Scientist: The target is an antibiotic biosynthesis monooxygenase from Flavobacteriaceae, possibly just one domain, with this sequence: MGLSNCETNKENELLDRISKLENEGQLVVQIAELVIDPNKLEAYTVLLQEGIKASVEIEPGVLSLYAMADKEQPNKITVVEIYAGMAAYESHITSPHFLKYKNGTLAMVESLVLTRTIPIIFAAKSN

The starting design is an 86-residue minibinder: MSEELVRRVVEILKRKGSEDVVDEVLEIMKNMSAEEQLELLQAVVAAGYGPGDEEEERRAFQLARKLDRGEALTDEEIRELARIFQ

Structure prediction before any mutation:
């Protein structure tokens, strides 16, 4: 019986916070879809990783940033973004580490589409 | 790129809502090489100025990529960029 999930406070803290903010309608959940110049993809990926690591480490309101590349066209990148609220999002996009990413990648991006979403569910295995 | 020139452009952009801002940016940028224009654009973004919406951001990417290829912006493209960064 696999019922032991989410029984410890430490393993559930992020999901509990996300669920509370979601129930209160406060989360900002956004999907970024980027097409990156294939000749600059390696350099772009380094800057993206640095920006995401800094954001999650420094900003308590950046709850999750997951970046992934299309398996067949790896220059097509999707980032799933979860922020604690609009204030957190606004603080993030004006932060020094975000601006470093933004200015460093400006000439590498062929397109960017941002979609604000209404979350249906956030679930993760607790152990 | 001189810190004085970047500072000057940032001070011009702080006066947003003025039609003179676009012309002042044009006068500064029209005499720059593509490389200098890109460096200025990157410095302005690093200072926190940039597109206000998705459509402007797409256009800013196109202009930055043109500069990266070594093609200086036309006068109208500089005006577009100045309007984007207001």

Where do they meet?

Colleague: The binder's third and fourth helices cover the target's helical Leu99, Lys102, Asn103 and Leu106, loop residues Ala107 and Val109, and the strand around Leu112. Target Asp37, Lys40 and Glu110 add charges. However plausible, all the structures and outcomes here are computed, not measured.

Scientist: The first step changes binder Leu41 to Ser, Arg58 to Met and Arg65 to His. Leu41 rests on target Leu106, Arg58 has no steady contact, and Arg65 pairs with target Asp37 while touching Ala107 and Glu110. What happens to binding?

Colleague: Predicted binding drops sharply, with no reliable pose. Losing a hydrophobic contact and a salt bridge could each matter, but their effects can't be separated here.

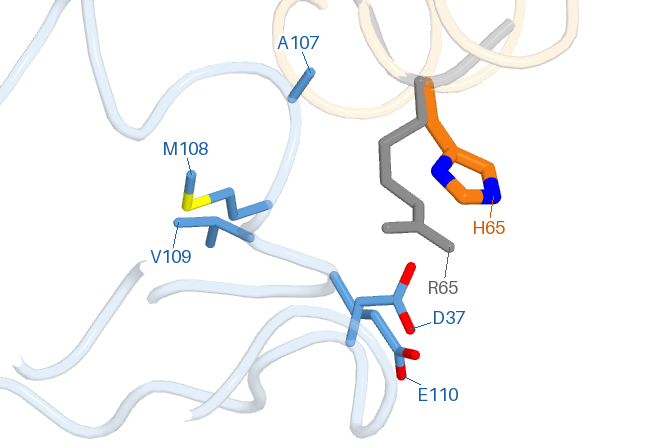
Arg65 to His, overlaid on the earlier pose near target Asp37 and Glu110, with the old side chain gray, the new orange and target residues blue. Throughout, dashed lines are the polar contacts of just the one model drawn; the text follows the consensus of the predictions, so the two can differ.

Scientist: Binder Asp68 forms a salt bridge with target Lys40 and touches Ala107. Does Asp68 to Glu make a stronger partner?

Colleague: No, a much weaker one is predicted, without a settled pose. The charge is unchanged, so the extra methylene probably misplaces the carboxylate.

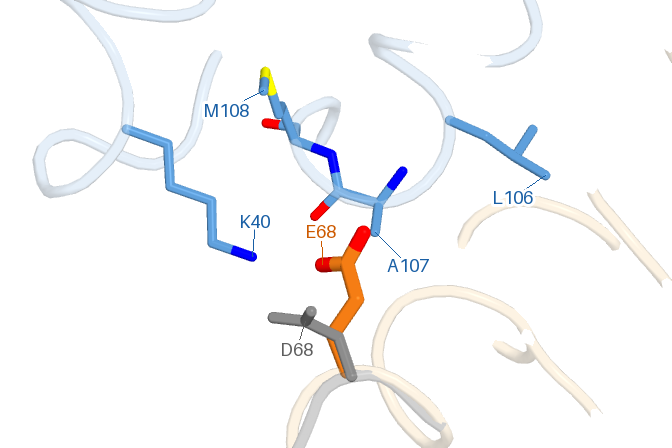
Asp68 to Glu, overlaid on the earlier pose near target Lys40 and Ala107.

Scientist: Next come Leu41 to Phe, Ala46 to Asn and Arg65 to Trp. Ala46 grazes target Leu99 and Asn103, and the others contact Leu106 and Asp37 as before. Where does this land relative to the running best?

Colleague: Far below it in the predictions, with no dependable placement. All three side chains grow and a positive charge goes, so crowding or lost pairing may be responsible.

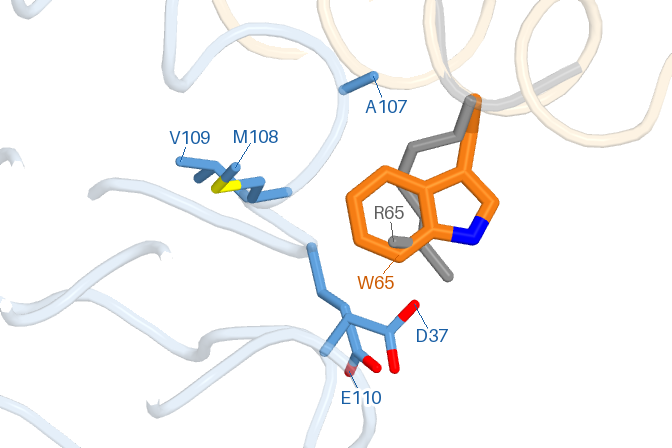
Arg65 to Trp, overlaid on the earlier pose near target Asp37 and Glu110.

Scientist: What happens with Ala46 to Gly alone, at that light contact with target Leu99 and Asn103?

Colleague: Predicted binding increases, and this becomes the running best. Gly46 grazes the same residues, so contacts don't explain the gain. Perhaps removing the methyl lets the helices settle together.

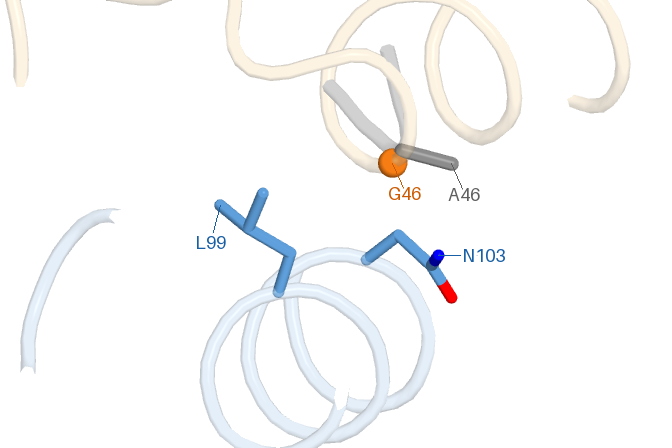
Ala46 to Gly beside target Leu99 and Asn103.

Scientist: Now Leu38 to Thr, Glu54 to Lys and Asp68 to Gln. Leu38 lacks a steady contact, Glu54 now only brushes target Val113 and Leu114, and Asp68 pairs with Lys40. A stronger partner?

Colleague: No, the prediction is far weaker and the pose uncertain. Neutral Gln cannot form that salt bridge, though the other substitutions may contribute.

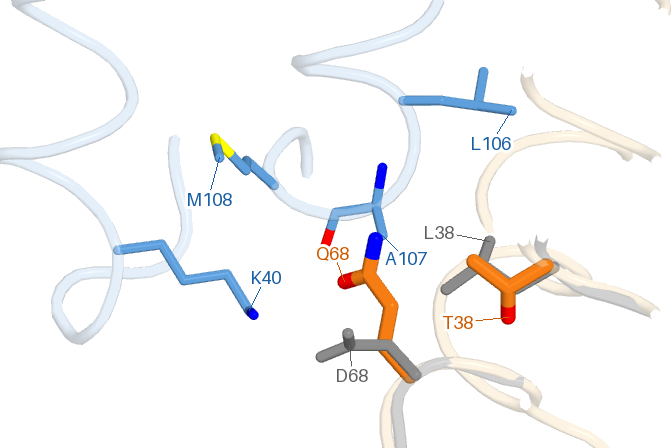
Asp68 to Gln and Leu38 to Thr, overlaid on the earlier pose near target Lys40 and Ala107.

Scientist: Where do Leu41 to Ile, Arg65 to Tyr and Asp68 to Phe land? Leu41 meets target Leu106, Arg65 now pairs with Glu110, and Asp68 with Lys40.

Colleague: Far below the running best, as modelled, with no trustworthy pose. Rings replace two complementary charges, a likely cost, and Ile's own effect is unknown.

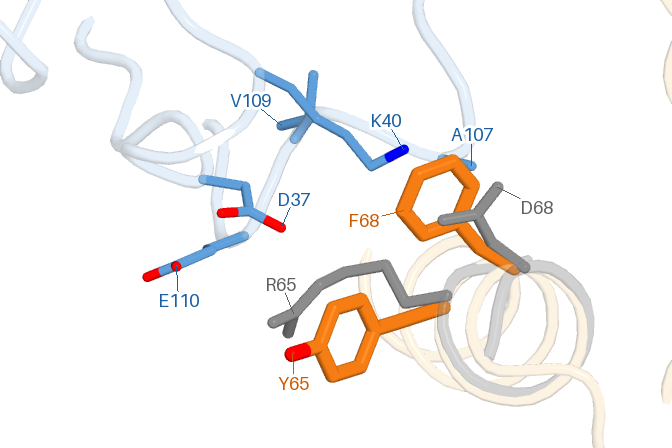
Arg65 to Tyr and Asp68 to Phe, overlaid on the earlier pose near target Lys40 and Glu110.

Scientist: Take Glu54 to Phe, Phe61 to Lys and Arg65 to Met. Glu54 brushes the target strand, Phe61 lies against Leu106, Val109 and Leu112, and Arg65 pairs with Glu110. What happens?

Colleague: Computed binding falls steeply, and no clear pose emerges. A charge on that hydrophobic patch is a plausible cause, as is the missing arginine.

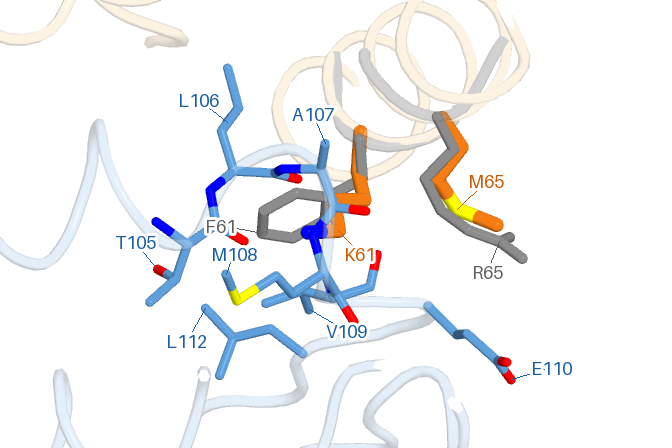
Phe61 to Lys and Arg65 to Met, overlaid on the earlier pose near target Leu106, Val109, Glu110 and Leu112.

Scientist: Does Leu41 to Phe by itself, against target Leu106, give a stronger partner?

Colleague: No, a far weaker one is expected, again without a reliable pose. Phe is still hydrophobic, which suggests that shape matters here, at the interface or within the binder.

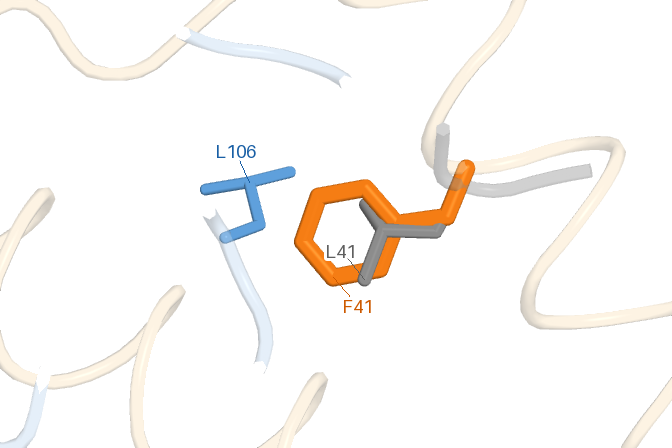
Leu41 to Phe beside target Leu106.

Scientist: Binder Gln42 sits against target Asn103. Where does Gln42 to Lys land?

Colleague: Above the running best in the predictions, so it is kept along with Gly46. Lys42 touches the same Asn103 and gains no salt bridge, leaving the reason unclear. Its long, flexible chain may simply fit better.

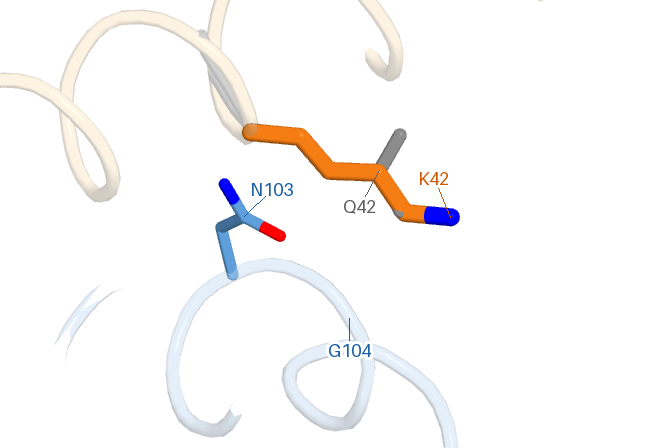
Gln42 to Lys near target Asn103 and Gly104.

Scientist: What about Val10 to Leu, Leu67 to Ala and Asp75 to Glu, in binder helices one, four and five? None steadily touches the target.

Colleague: Predicted binding increases, and all three carry forward. They still make no steady contact, but binder Val45 gains contact with target Leu106 as Leu41 loses it. The helices may shift a little, though no single substitution can be credited.

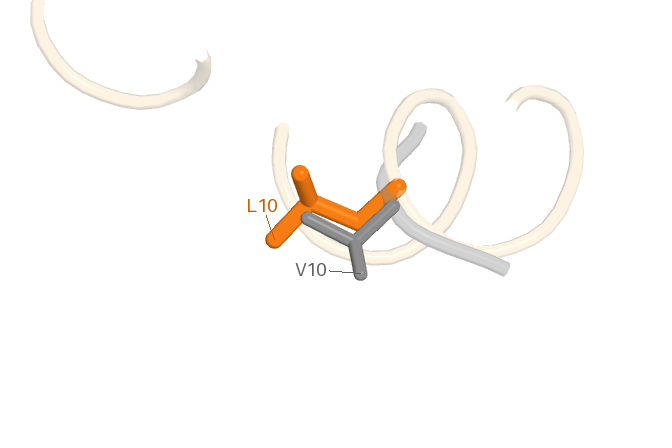
Val10 to Leu, with no target residue close enough to be drawn.

Scientist: Binder Glu57 forms a salt bridge with target Lys102. Does Glu57 to Tyr make a stronger partner?

Colleague: No, a much weaker one is predicted. Tyr57 lies against target Lys102 and Leu112, while binder Arg65 gains packing on Asp37 and Phe61 loses Ser111. The ring apparently cannot make up for the charge pair.

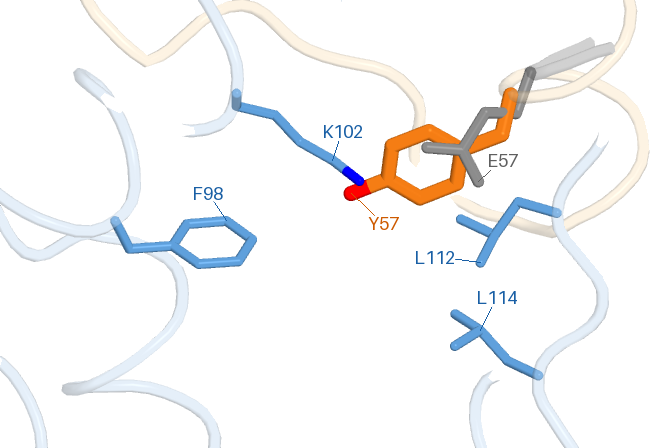
Glu57 to Tyr near target Lys102 and Leu112.

Scientist: Next are Val45 to Ala, Ala64 to Asp and Asp68 to Asn. Val45 touches target Lys102, Asn103 and Leu106, Ala64 touches Leu106 and Ala107, and Asp68 pairs with Lys40. Where does that land?

Colleague: Far below the running best, by prediction, with no settled pose. Reduced packing, a charge against nonpolar residues and a lost salt bridge are all candidates.

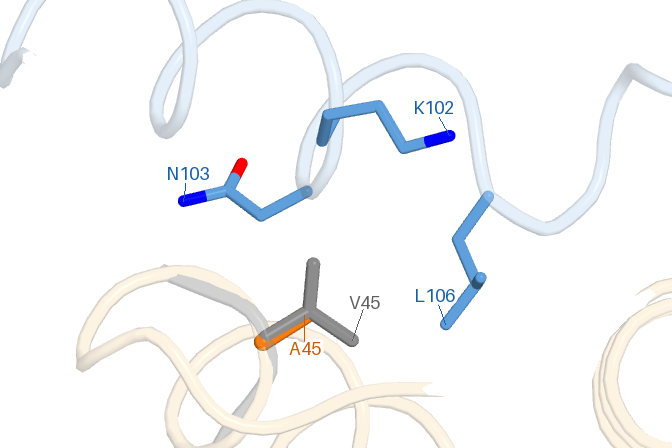
Val45 to Ala, overlaid on the earlier pose near target Lys102, Asn103 and Leu106.

Scientist: Binder Gly46 only skims target Leu99 and Asn103. What happens with Gly46 to Lys?

Colleague: Modelled binding decreases greatly. Lys46 presses on target Asn103, and again binder Arg65 gains packing on Asp37 while Phe61 loses Ser111. Since Gly also outdoes Ala, there is probably little room here.

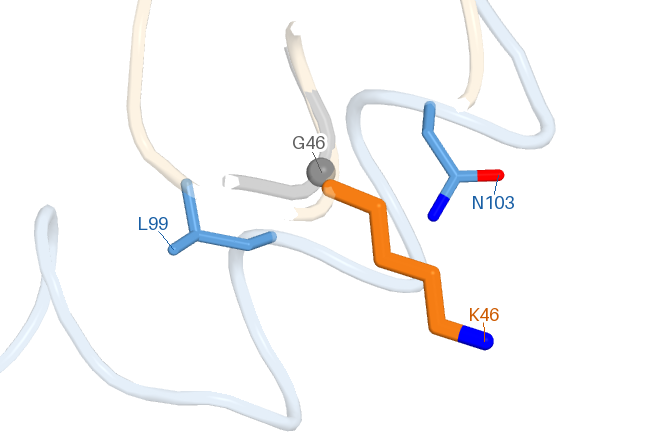
Gly46 to Lys beside target Leu99 and Asn103.

Scientist: Consider Lys42 to His, Phe61 to Trp and Arg65 to Tyr. Lys42 touches target Asn103, Phe61 covers the hydrophobic patch and Ser111, and Arg65 now bridges both Asp37 and Glu110. A stronger partner?

Colleague: No, far weaker in the predictions, and its placement is uncertain. Tyr gives up both bridges and Trp may be too large, but neither is isolated.

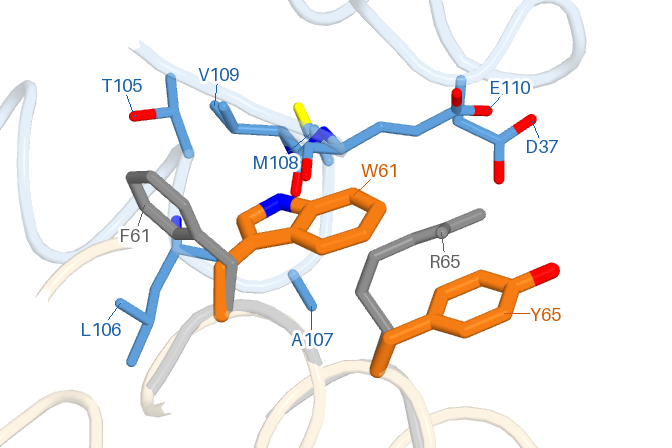
Phe61 to Trp and Arg65 to Tyr, overlaid on the earlier pose near target Asp37, Leu106, Val109 and Glu110.

Scientist: Where does Glu57 to Phe land, replacing the partner of target Lys102?

Colleague: Far below the running best, as computed. Phe57 still touches Lys102, but like Tyr it is uncharged, which points to the salt bridge as what counts.

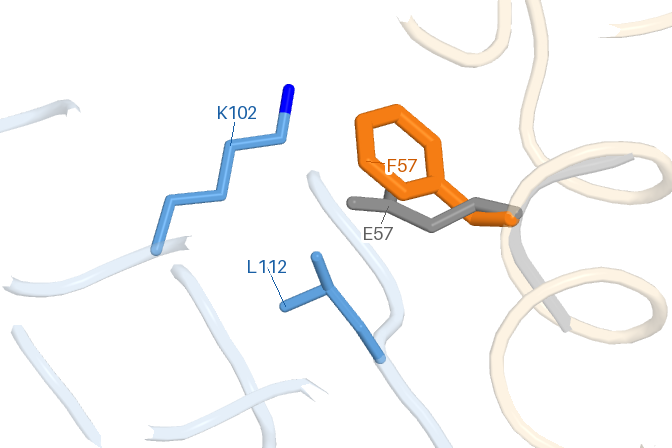
Glu57 to Phe near target Lys102 and Leu112.

Scientist: What happens with Asp68 to Lys, at the contact with target Lys40 and Ala107?

Colleague: Expected binding drops heavily, leaving no dependable pose. The lysines probably repel. Together with the Glu result, this suggests that both negative charge and short reach matter.

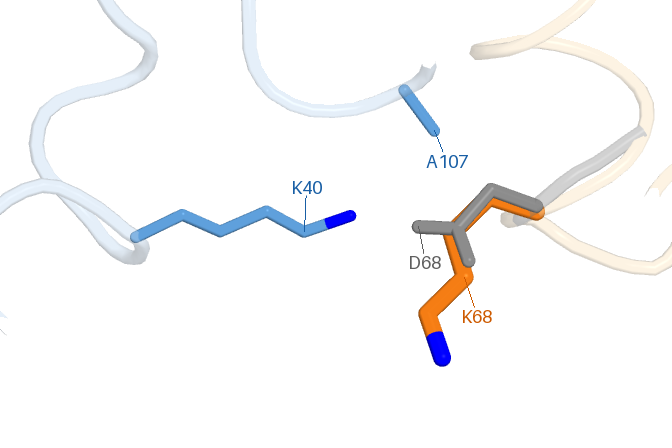
Asp68 to Lys, overlaid on the earlier pose near target Lys40 and Ala107.

Scientist: Binder Ala64 nestles against target Leu106 and Ala107. Does Ala64 to Trp give a stronger partner?

Colleague: No, a much weaker one is predicted, with no clear pose. A space that suits a methyl group probably cannot hold an indole.

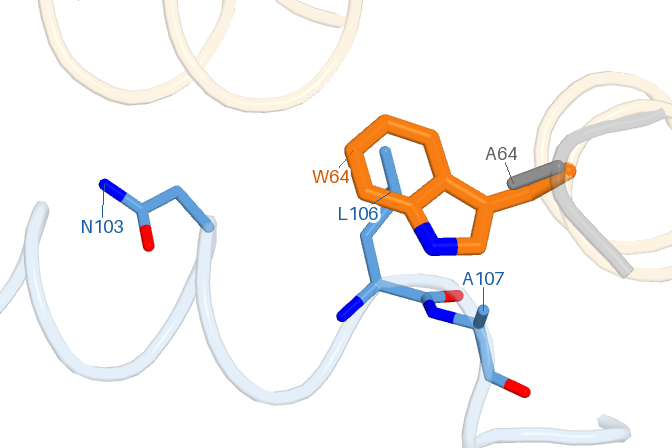
Ala64 to Trp, overlaid on the earlier pose near target Leu106 and Ala107.

Scientist: And where do Leu38 to Phe, Arg58 to His and Phe61 to Leu land? Leu38 now grazes target Ala107, Arg58 grazes Glu110 and Ser111, and Phe61 covers Leu106, Val109, Ser111 and Leu112.

Colleague: Far below the running best in the predictions, without a reliable pose. Leu may fill the patch less well than Phe, though the other changes could share the blame.

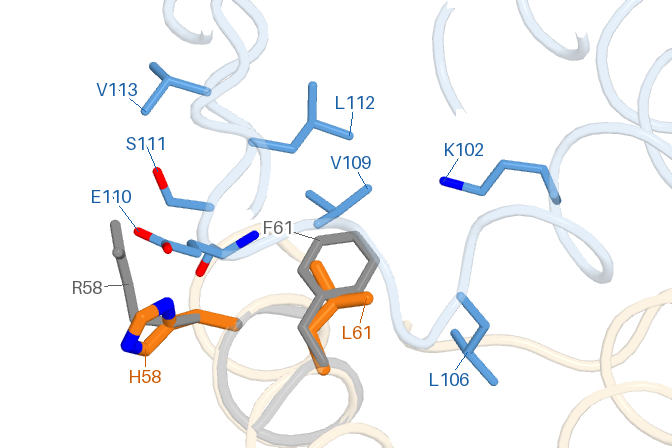
Phe61 to Leu and Arg58 to His, overlaid on the earlier pose near target Leu106, Val109, Glu110 and Leu112.

Scientist: Which design is best overall?

Colleague: The one combining Val10 to Leu, Gln42 to Lys, Ala46 to Gly, Leu67 to Ala and Asp75 to Glu. It is predicted to bind far better than the start, with a confidently modelled interface: MSEELVRRVLEILKRKGSEDVVDEVLEIMKNMSAEEQLELLKAVVGAGYGPGDEEEERRAFQLARKADRGEALTEEEIRELARIFQ

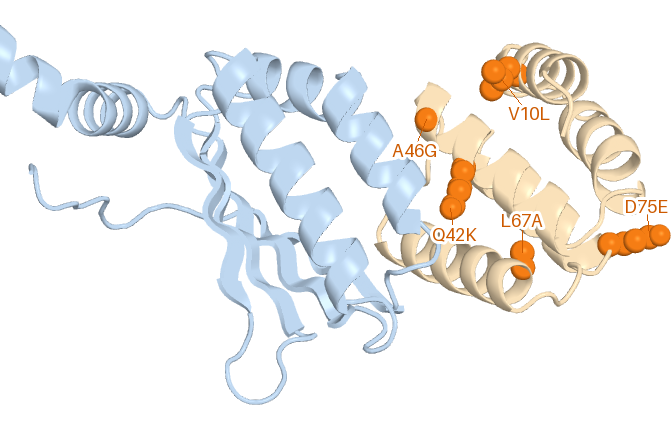
The final complex, with the target pale blue, the binder pale orange and side chains that differ from the start as orange spheres.

Scientist: So what does this target want from a binder?

Colleague: The predictions favor a hydrophobic center, with binder Phe61, Val45 and a small Ala64 around target Leu106. They also favor complementary charges beside it: binder Glu57 for target Lys102, Arg65 for Asp37 and Glu110, and the short Asp68 for Lys40. Near target Asn103, they prefer Lys at binder position 42 and Gly at 46. The evidence for Val45, Phe61 and Arg65 is less direct, since they change only alongside other substitutions.

They disfavor bulk at binder positions 41, 46 and 64, aromatic rings in place of Glu57, and lengthening Asp68 or reversing its charge.